Fitting a nanobody to a helical surface of an integrase

The surface this nanobody covers on an integrase from Nocardioides sp. S5 is mostly helical, with hydrophobic side chains lying among polar and charged ones.

Target sequence: MAGTRRLNEYLLAAHRDGRIKLASIAKMHSYHLARCLQFVRARRAQQAAHRQGMAVDEWVTLHGEPSTCLAQTTRDDFRAYSEHRRATVKHNSWNTEESSIAGFFSYAADVGWIERDPRPL

Starting nanobody: QVQLVESGGGLVQAGGSLRLSCAASGSVSNIYLTGWYRQAPGKQRELVAVILSGGLTGYADSVEGRSTISSDNAKNTVYLQLSSLKPEDTAVYYCNAIKFAGPGSPDVYLYWGQGTQVTVSS

Structure prediction before any mutation:
Amino acid sequence: MAGTRRLNEYLLAAHRDGRIKLASIAKMHSYHLARCLQFVRARRAQQAAHRQGMAVDEWVTLHGEPSTCLAQTTRDDFRAYSEHRRATVKHNSWNTEESSIAGFFSYAADVGWIERDPRPL
Amino acid sequence: QVQLVESGGGLVQAGGSLRLSCAASGSVSNIYLTGWYRQAPGKQRELVAVILSGGLTGYADSVEGRSTISSDNAKNTVYLQLSSLKPEDTAVYYCNAIKFAGPGSPDVYLYWGQGTQVTVSS
């Protein structure tokens, strides 16, 4: 699966280090992180298709799925994701979801995959 | 669009082994993760093992050292091999899967199977 290697590395490292429980890997954390990743990948495909004047399905047929990984999330990407989710879910559900995602970006900064967390301060 | 069907459960003597199968059918592309859970009577459902896209695996402490999760992508099937079975492994075993929607869609889907009974007699 394209773009999931660093996500998978984070989840297993966080479990090994005692930061998350194994059940969270198969359910809550995986679901939260996978949704964010898929949103960013979808944004990349949609933006590319728009620039080329074609439907996103057509663009994907020609170019394949984007290889964008979660560590490549920009501030604009995360702002868009946050706006999308807050319109759909209750405040407490978003807080829980954001907490899962924060764990990934904190880890990514610590191991040098990114210079800085893309979430607002 | 994804159906998960567990099989391979049954009655087994303590110390025995079973291989459980989670067969996925329908729109099976882009499955990111498959997990195996179990639920004994009167207890909460608990994760047993997980396999991520790319083959990385994780195990609950209660089955580590006596279980193996694996996949056969040609058959769209994930296996859970349990050995050295104990009466406390008696439970209904469920699989789940997390699937990405195709590119251009931000959706992620969660599917559950209906379960298979494992009964370990002393």

Numbering runs sequentially along each chain, without an antibody scheme. All structures and binding changes here come from computation, not from laboratory measurement. Each mutant is made from, and compared with, the best binder so far, called the parent.

1. What is the predicted outcome of Y32I with S105D? Result: No meaningful shift, so the parent stays. In CDR1, Tyr32 rests against the target's Thr4, Leu7 and Asn8 and hydrogen-bonds to Asn8; isoleucine meets target Met1 and Ala34 instead. In CDR3, Asp105 keeps serine's backbone hydrogen bond to target Gln38. Binder Asp107 gains a salt bridge to target Arg35, which may help offset the losses.

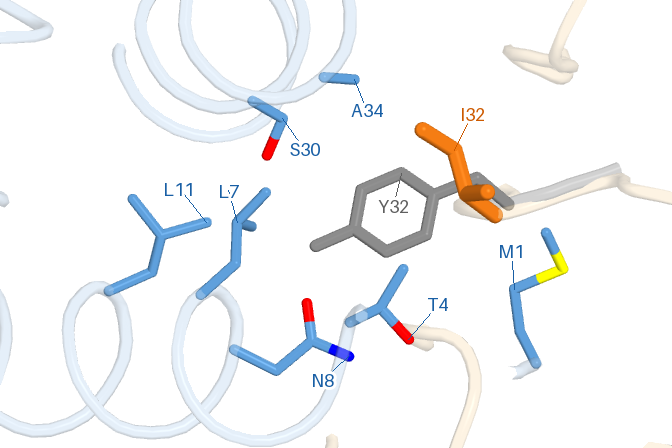
Y32I near target Met1, Thr4, Leu7, Asn8 and Ala34, with the old side chain gray, the new one orange and target residues blue. Throughout, dashed lines are the polar contacts of just the one model drawn; the description keeps to bonds found in a majority of the models.

2. Is V28I with F100M predicted to favor binding? Result: It is neutral, and the parent stays. Position 28 in CDR1 makes no lasting target contact with either residue. Phe100 in CDR3 nestles among the target's Met1, Thr4, Ala34, Leu37 and Gln38. Methionine gives up Thr4 and Leu37, but this long, hydrophobic side chain apparently fills enough of the site.

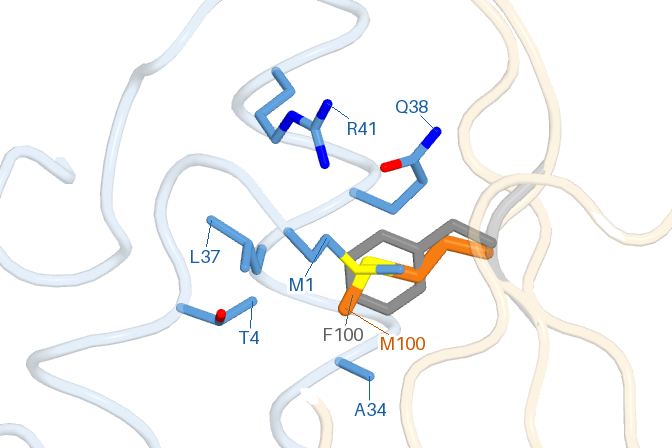
F100M among target Met1, Thr4, Ala34, Leu37 and Gln38.

3. Does L52N with F100I loosen the modelled hold on the target? Result: Yes, greatly, and the parent stays. Leu52 in CDR2 lies against target Asn8 and Leu12, and asparagine makes that position polar. Isoleucine at binder position 100 is shorter than phenylalanine and branches near the backbone. Either could spoil the fit, but the mutant cannot be placed reliably, so its contacts are unknown.

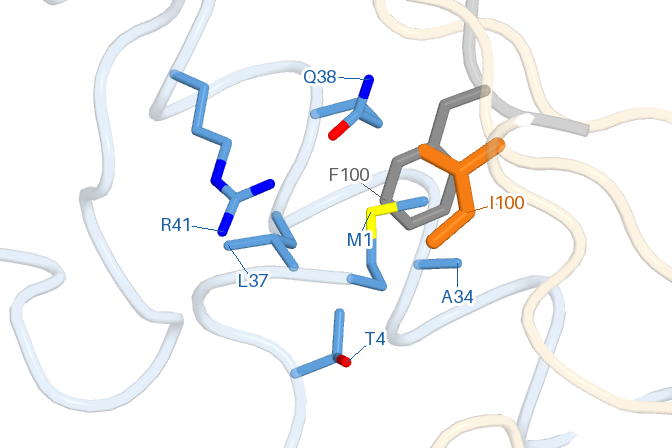
F100I with target Met1, Thr4, Ala34, Leu37 and Gln38.

4. Does N96K cost any predicted binding? Result: No, binding holds, and the parent stays. Asn96, at the base of CDR3, only grazes target Ala26, whereas the longer lysine hydrogen-bonds to its backbone. Binder Ala101 and Ser105 meanwhile lose their backbone bonds to target Gln38, so gain and loss may cancel.

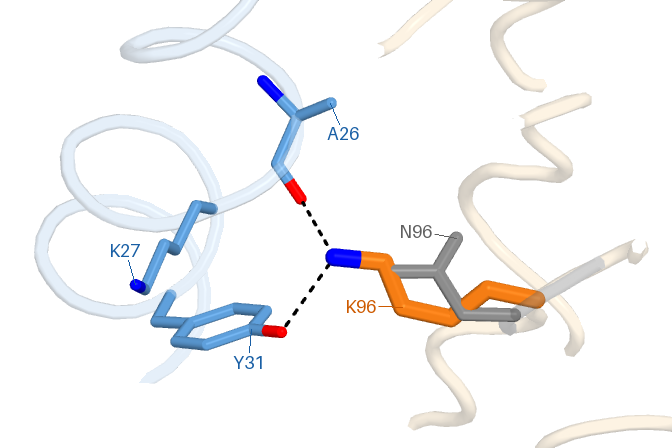
N96K beside target Ala26, Lys27 and Tyr31.

5. Does F100N with D107Q weaken or strengthen the predicted association? Result: It weakens it sharply, and the parent stays. No dependable bound arrangement emerges. Asp107 in CDR3 merely brushes target Gln38 in the parent, so suspicion falls on putting a small amide into Phe100's largely hydrophobic site.

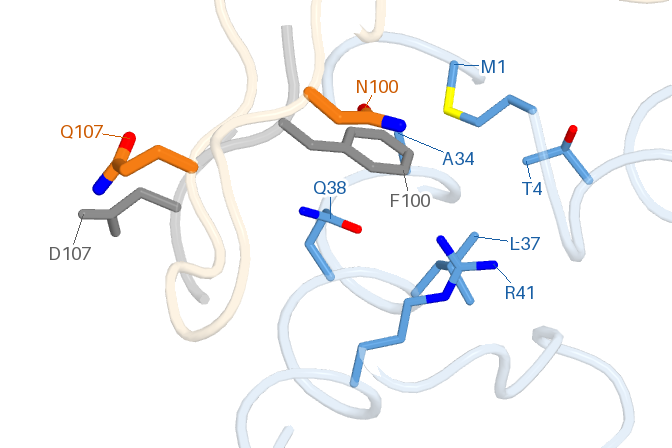
F100N and D107Q with target Met1, Ala34, Leu37, Gln38 and Arg41.

6. What is the computed outcome of F100M with D107Q? Result: Little change, so the parent stays. Binder Met100 again reaches target Met1, Ala34 and Gln38, while Gln107 is as peripheral as the aspartate was. This mutant differs from the previous one only at position 100, which ties that earlier drop to asparagine.

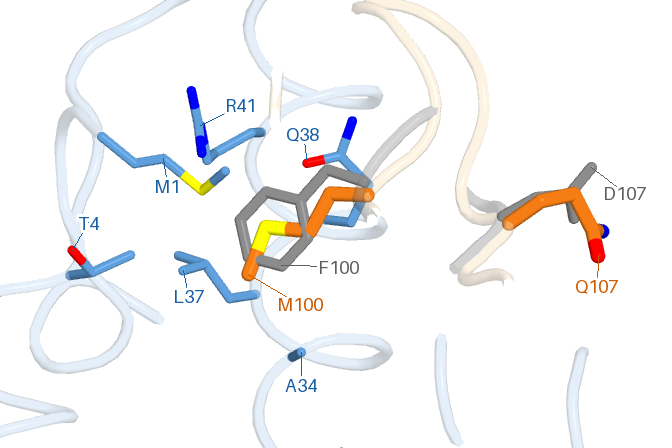
F100M and D107Q with target Met1, Ala34, Leu37, Gln38 and Arg41.

7. Is Y32F with S53A favorable for predicted binding? Result: No, unfavorable, and the parent stays. Each mutation removes a hydroxyl. Binder Phe32 touches target Thr4, Leu7 and Ala34 but loses the hydrogen bond to Asn8. In CDR2, Ala53 keeps its backbone bond to target Asn8 but loses serine's bond to the Met1 backbone. Mutant 1 tolerates losing both bonds, though it gains others, so these losses are only a partial explanation.

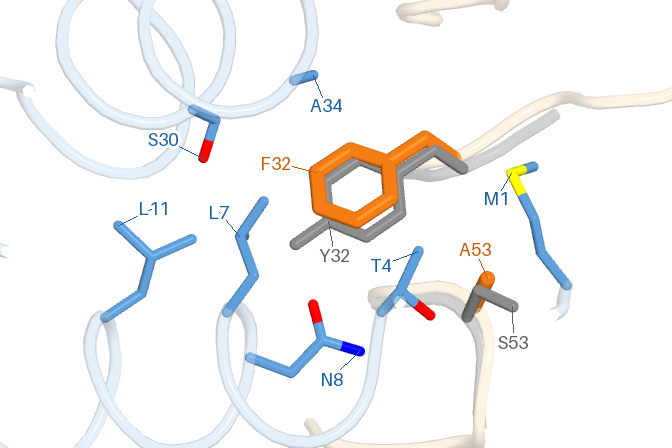
Y32F and S53A near target Met1, Thr4, Leu7, Asn8 and Ala34.

8. Does L56W reduce the modelled hold? Result: No, the hold becomes firmer, and this mutant becomes the parent. Leu56 in CDR2 contacts target Asn8 and Leu12. Tryptophan leaves Asn8 and spans Leu12, Leu22 and Ile25, a hydrophobic patch that plausibly suits its broad ring. Binder Val50 also gains contact with target Leu22, and Phe100 with Arg41.

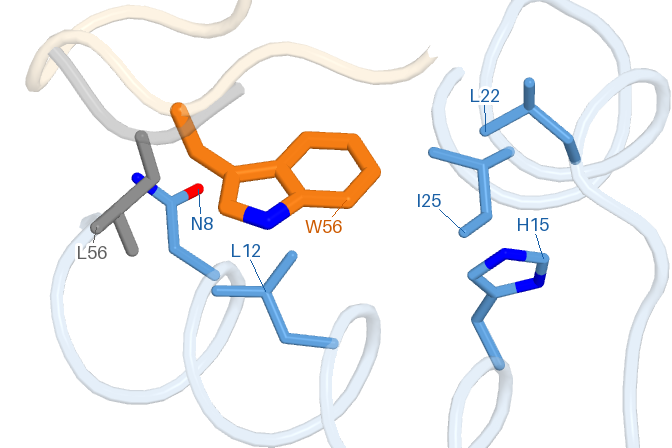
L56W with target Asn8, Leu12, Leu22 and Ile25.

9. Does Y32N with W56V cost any predicted binding? Result: Yes, a great deal, so the parent stays. The mutant has no trustworthy position on the target. Two binder rings disappear together: Tyr32 from around target Leu7 and Asn8, and Trp56 from the Leu12 patch. The smaller replacements probably cover too little surface, though their shares of the loss cannot be separated.

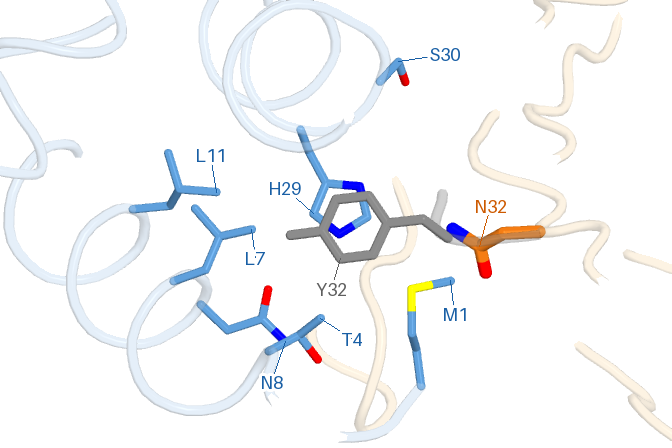
Y32N near target Met1, Thr4, Leu7 and Asn8.

10. Does L52F with G104P weaken or strengthen the computed association? Result: It strengthens it, and both mutations carry forward. Binder Leu52 now touches only target Asn8, and phenylalanine adds Leu11. In CDR3, Gly104 skims the surface, while proline settles against target Val56 and may stiffen the loop. Neighboring Pro103 gains target Arg41 and Pro66, although binder Trp56 loses Ile25. Either mutation could be responsible for the gain.

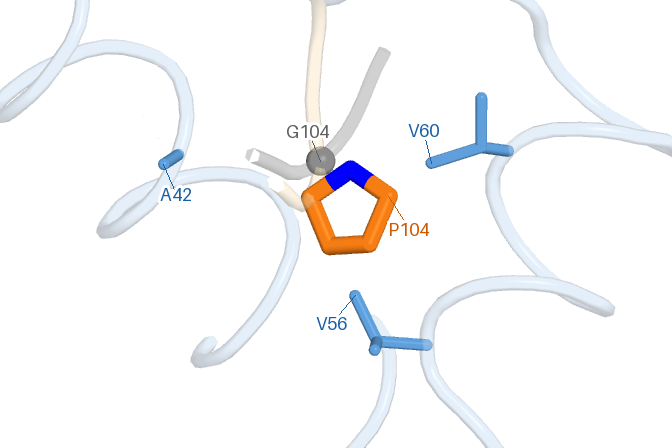
G104P beside target Ala42, Val56 and Val60.

11. What is the predicted outcome of Y59A with P103D? Result: A large reduction, and the parent stays. Position 59 in CDR2 hardly meets target Leu22, before or after. Pro103 in CDR3 sits against target Arg41, Ala42, Glu65 and Pro66. Aspartate forms a salt bridge with Arg41 but lies close to the negatively charged Glu65. Repulsion and lost rigidity may outweigh the bridge, though removing the tyrosine could also matter.

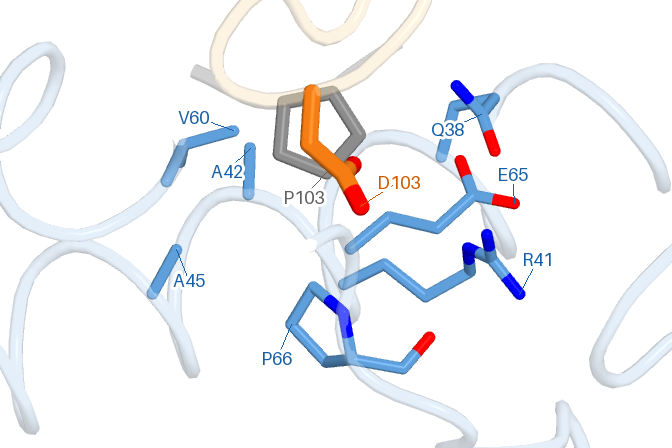
P103D among target Arg41, Ala42, Glu65 and Pro66.

12. Is N30G with I98L expected to favor binding? Result: Yes, and the pair enters the parent. In CDR1, glycine gives up most of Asn30's contact with target Met1. In CDR3, Ile98 touches target Tyr31, and leucine, which branches farther from the backbone, reaches Ser30 too. Binder Ser105 regains its backbone bond to target Gln38, while Val108 loses one to Tyr31. Leucine may fit better, but neither mutation is tested alone.

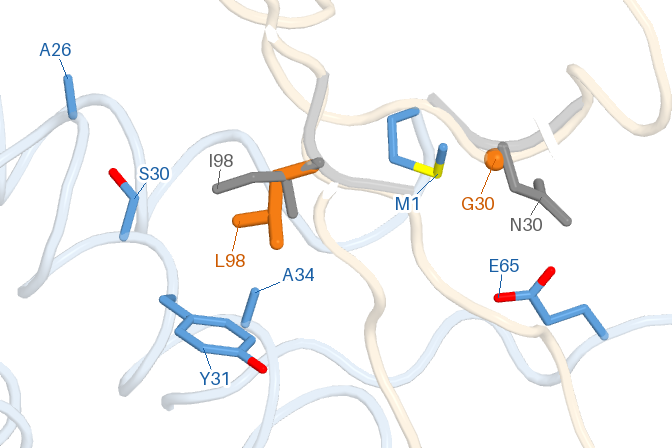
I98L and N30G with target Met1, Ser30 and Tyr31.

13. Does Y59R with S105G loosen the modelled hold? Result: No, it is essentially unaffected, and the parent stays. Binder Arg59, like tyrosine, only grazes target Leu22. Gly105 preserves the bond to target Gln38, as aspartate does in mutant 1, which makes sense for a bond formed by the backbone.

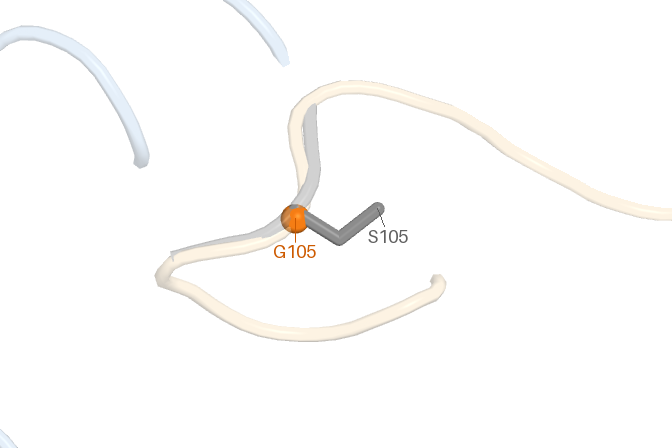
S105G, with no target residue near enough to be drawn.

14. Does F52L with G58Y cost any predicted binding? Result: Yes, binding falls, and the parent stays. Returning binder position 52 to leucine keeps target Asn8 but surrenders Leu11 and Ile25. In CDR2, Gly58 scarcely reaches the target, whereas tyrosine contacts its Leu12, His15, Leu22 and Ile25 and hydrogen-bonds to the Leu12 backbone. Binder Leu47 loses target Ala23, and Val50 loses Leu22. The new ring may crowd its neighbors or simply fail to make up for Phe52.

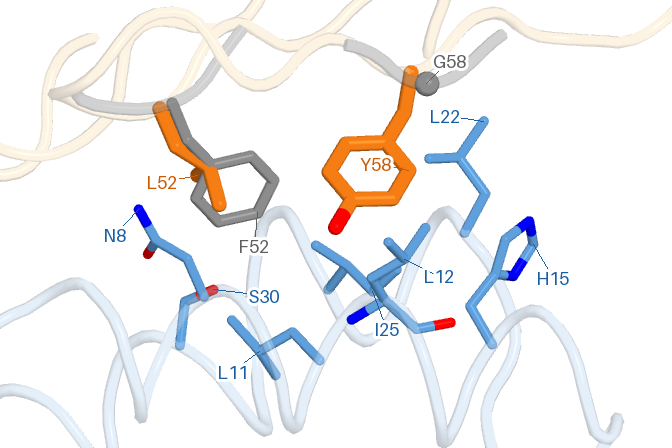
G58Y and F52L with target Asn8, Leu11, Leu12, His15, Leu22 and Ile25.

15. Does I31V with L98F weaken or strengthen the predicted association? Result: It weakens it greatly, and the parent stays. Position 31 in CDR1 remains marginal to target Met1. Binder Phe98 keeps target Tyr31 but loses Ser30, and Tyr32 loses its contacts with Thr4 and Asn8, including the hydrogen bond. The ring may be too bulky here, although the valine could also shift CDR1.

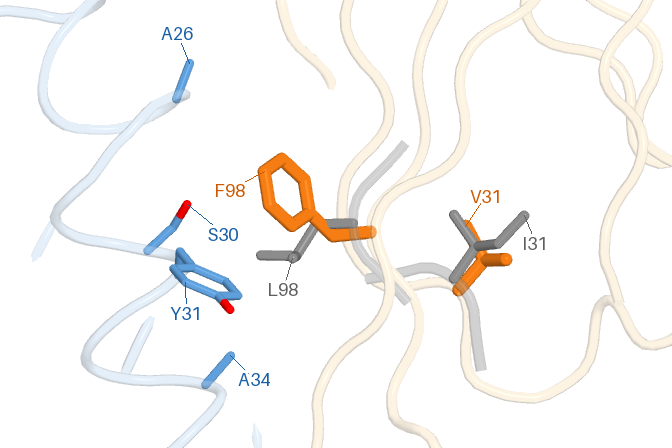
L98F and I31V with target Ala26, Ser30, Tyr31 and Ala34.

The best design overall is mutant 12, which carries N30G, L52F, L56W, I98L and G104P. It is predicted to bind far better than the starting nanobody, with a confidently modelled interface.

Final nanobody: QVQLVESGGGLVQAGGSLRLSCAASGSVSGIYLTGWYRQAPGKQRELVAVIFSGGWTGYADSVEGRSTISSDNAKNTVYLQLSSLKPEDTAVYYCNALKFAGPPSPDVYLYWGQGTQVTVSS

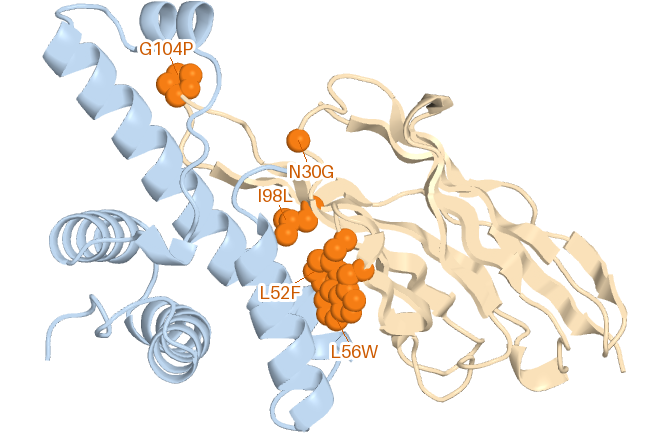
The final complex, with the target pale blue, the binder pale orange and side chains that differ from the start as orange spheres.

For this target, the predictions favor well-fitted hydrophobic side chains supported by a few hydrogen bonds. In CDR2, they favor Trp56 against target Leu12, the only gain traced to a single mutation, and Phe52 against target Asn8, Leu11 and Ile25. Binder position 100 suits phenylalanine or methionine near target Met1, Ala34 and Gln38. Binder Tyr32 and Ser53 supply hydrogen bonds to target Asn8 and Met1, and framework Leu47 covers target Leu22, Ala23 and Ala26. In CDR3, the favored design sets Leu98 against target Ser30 and Tyr31, Val108 along the same helix, and prolines at 103, 104 and 106 against target Pro66, Val56 and Phe39, respectively. Binder positions 28, 96, 105 and 107 accept the substitutions tried in at least one mutant each.

The predictions argue against asparagine at binder position 100. Less certainly, because each comes paired with another mutation, they disfavor asparagine at 32 or 52, valine at 56, isoleucine at 100, rings at 58 or 98, and a negative charge at 103 beside target Glu65.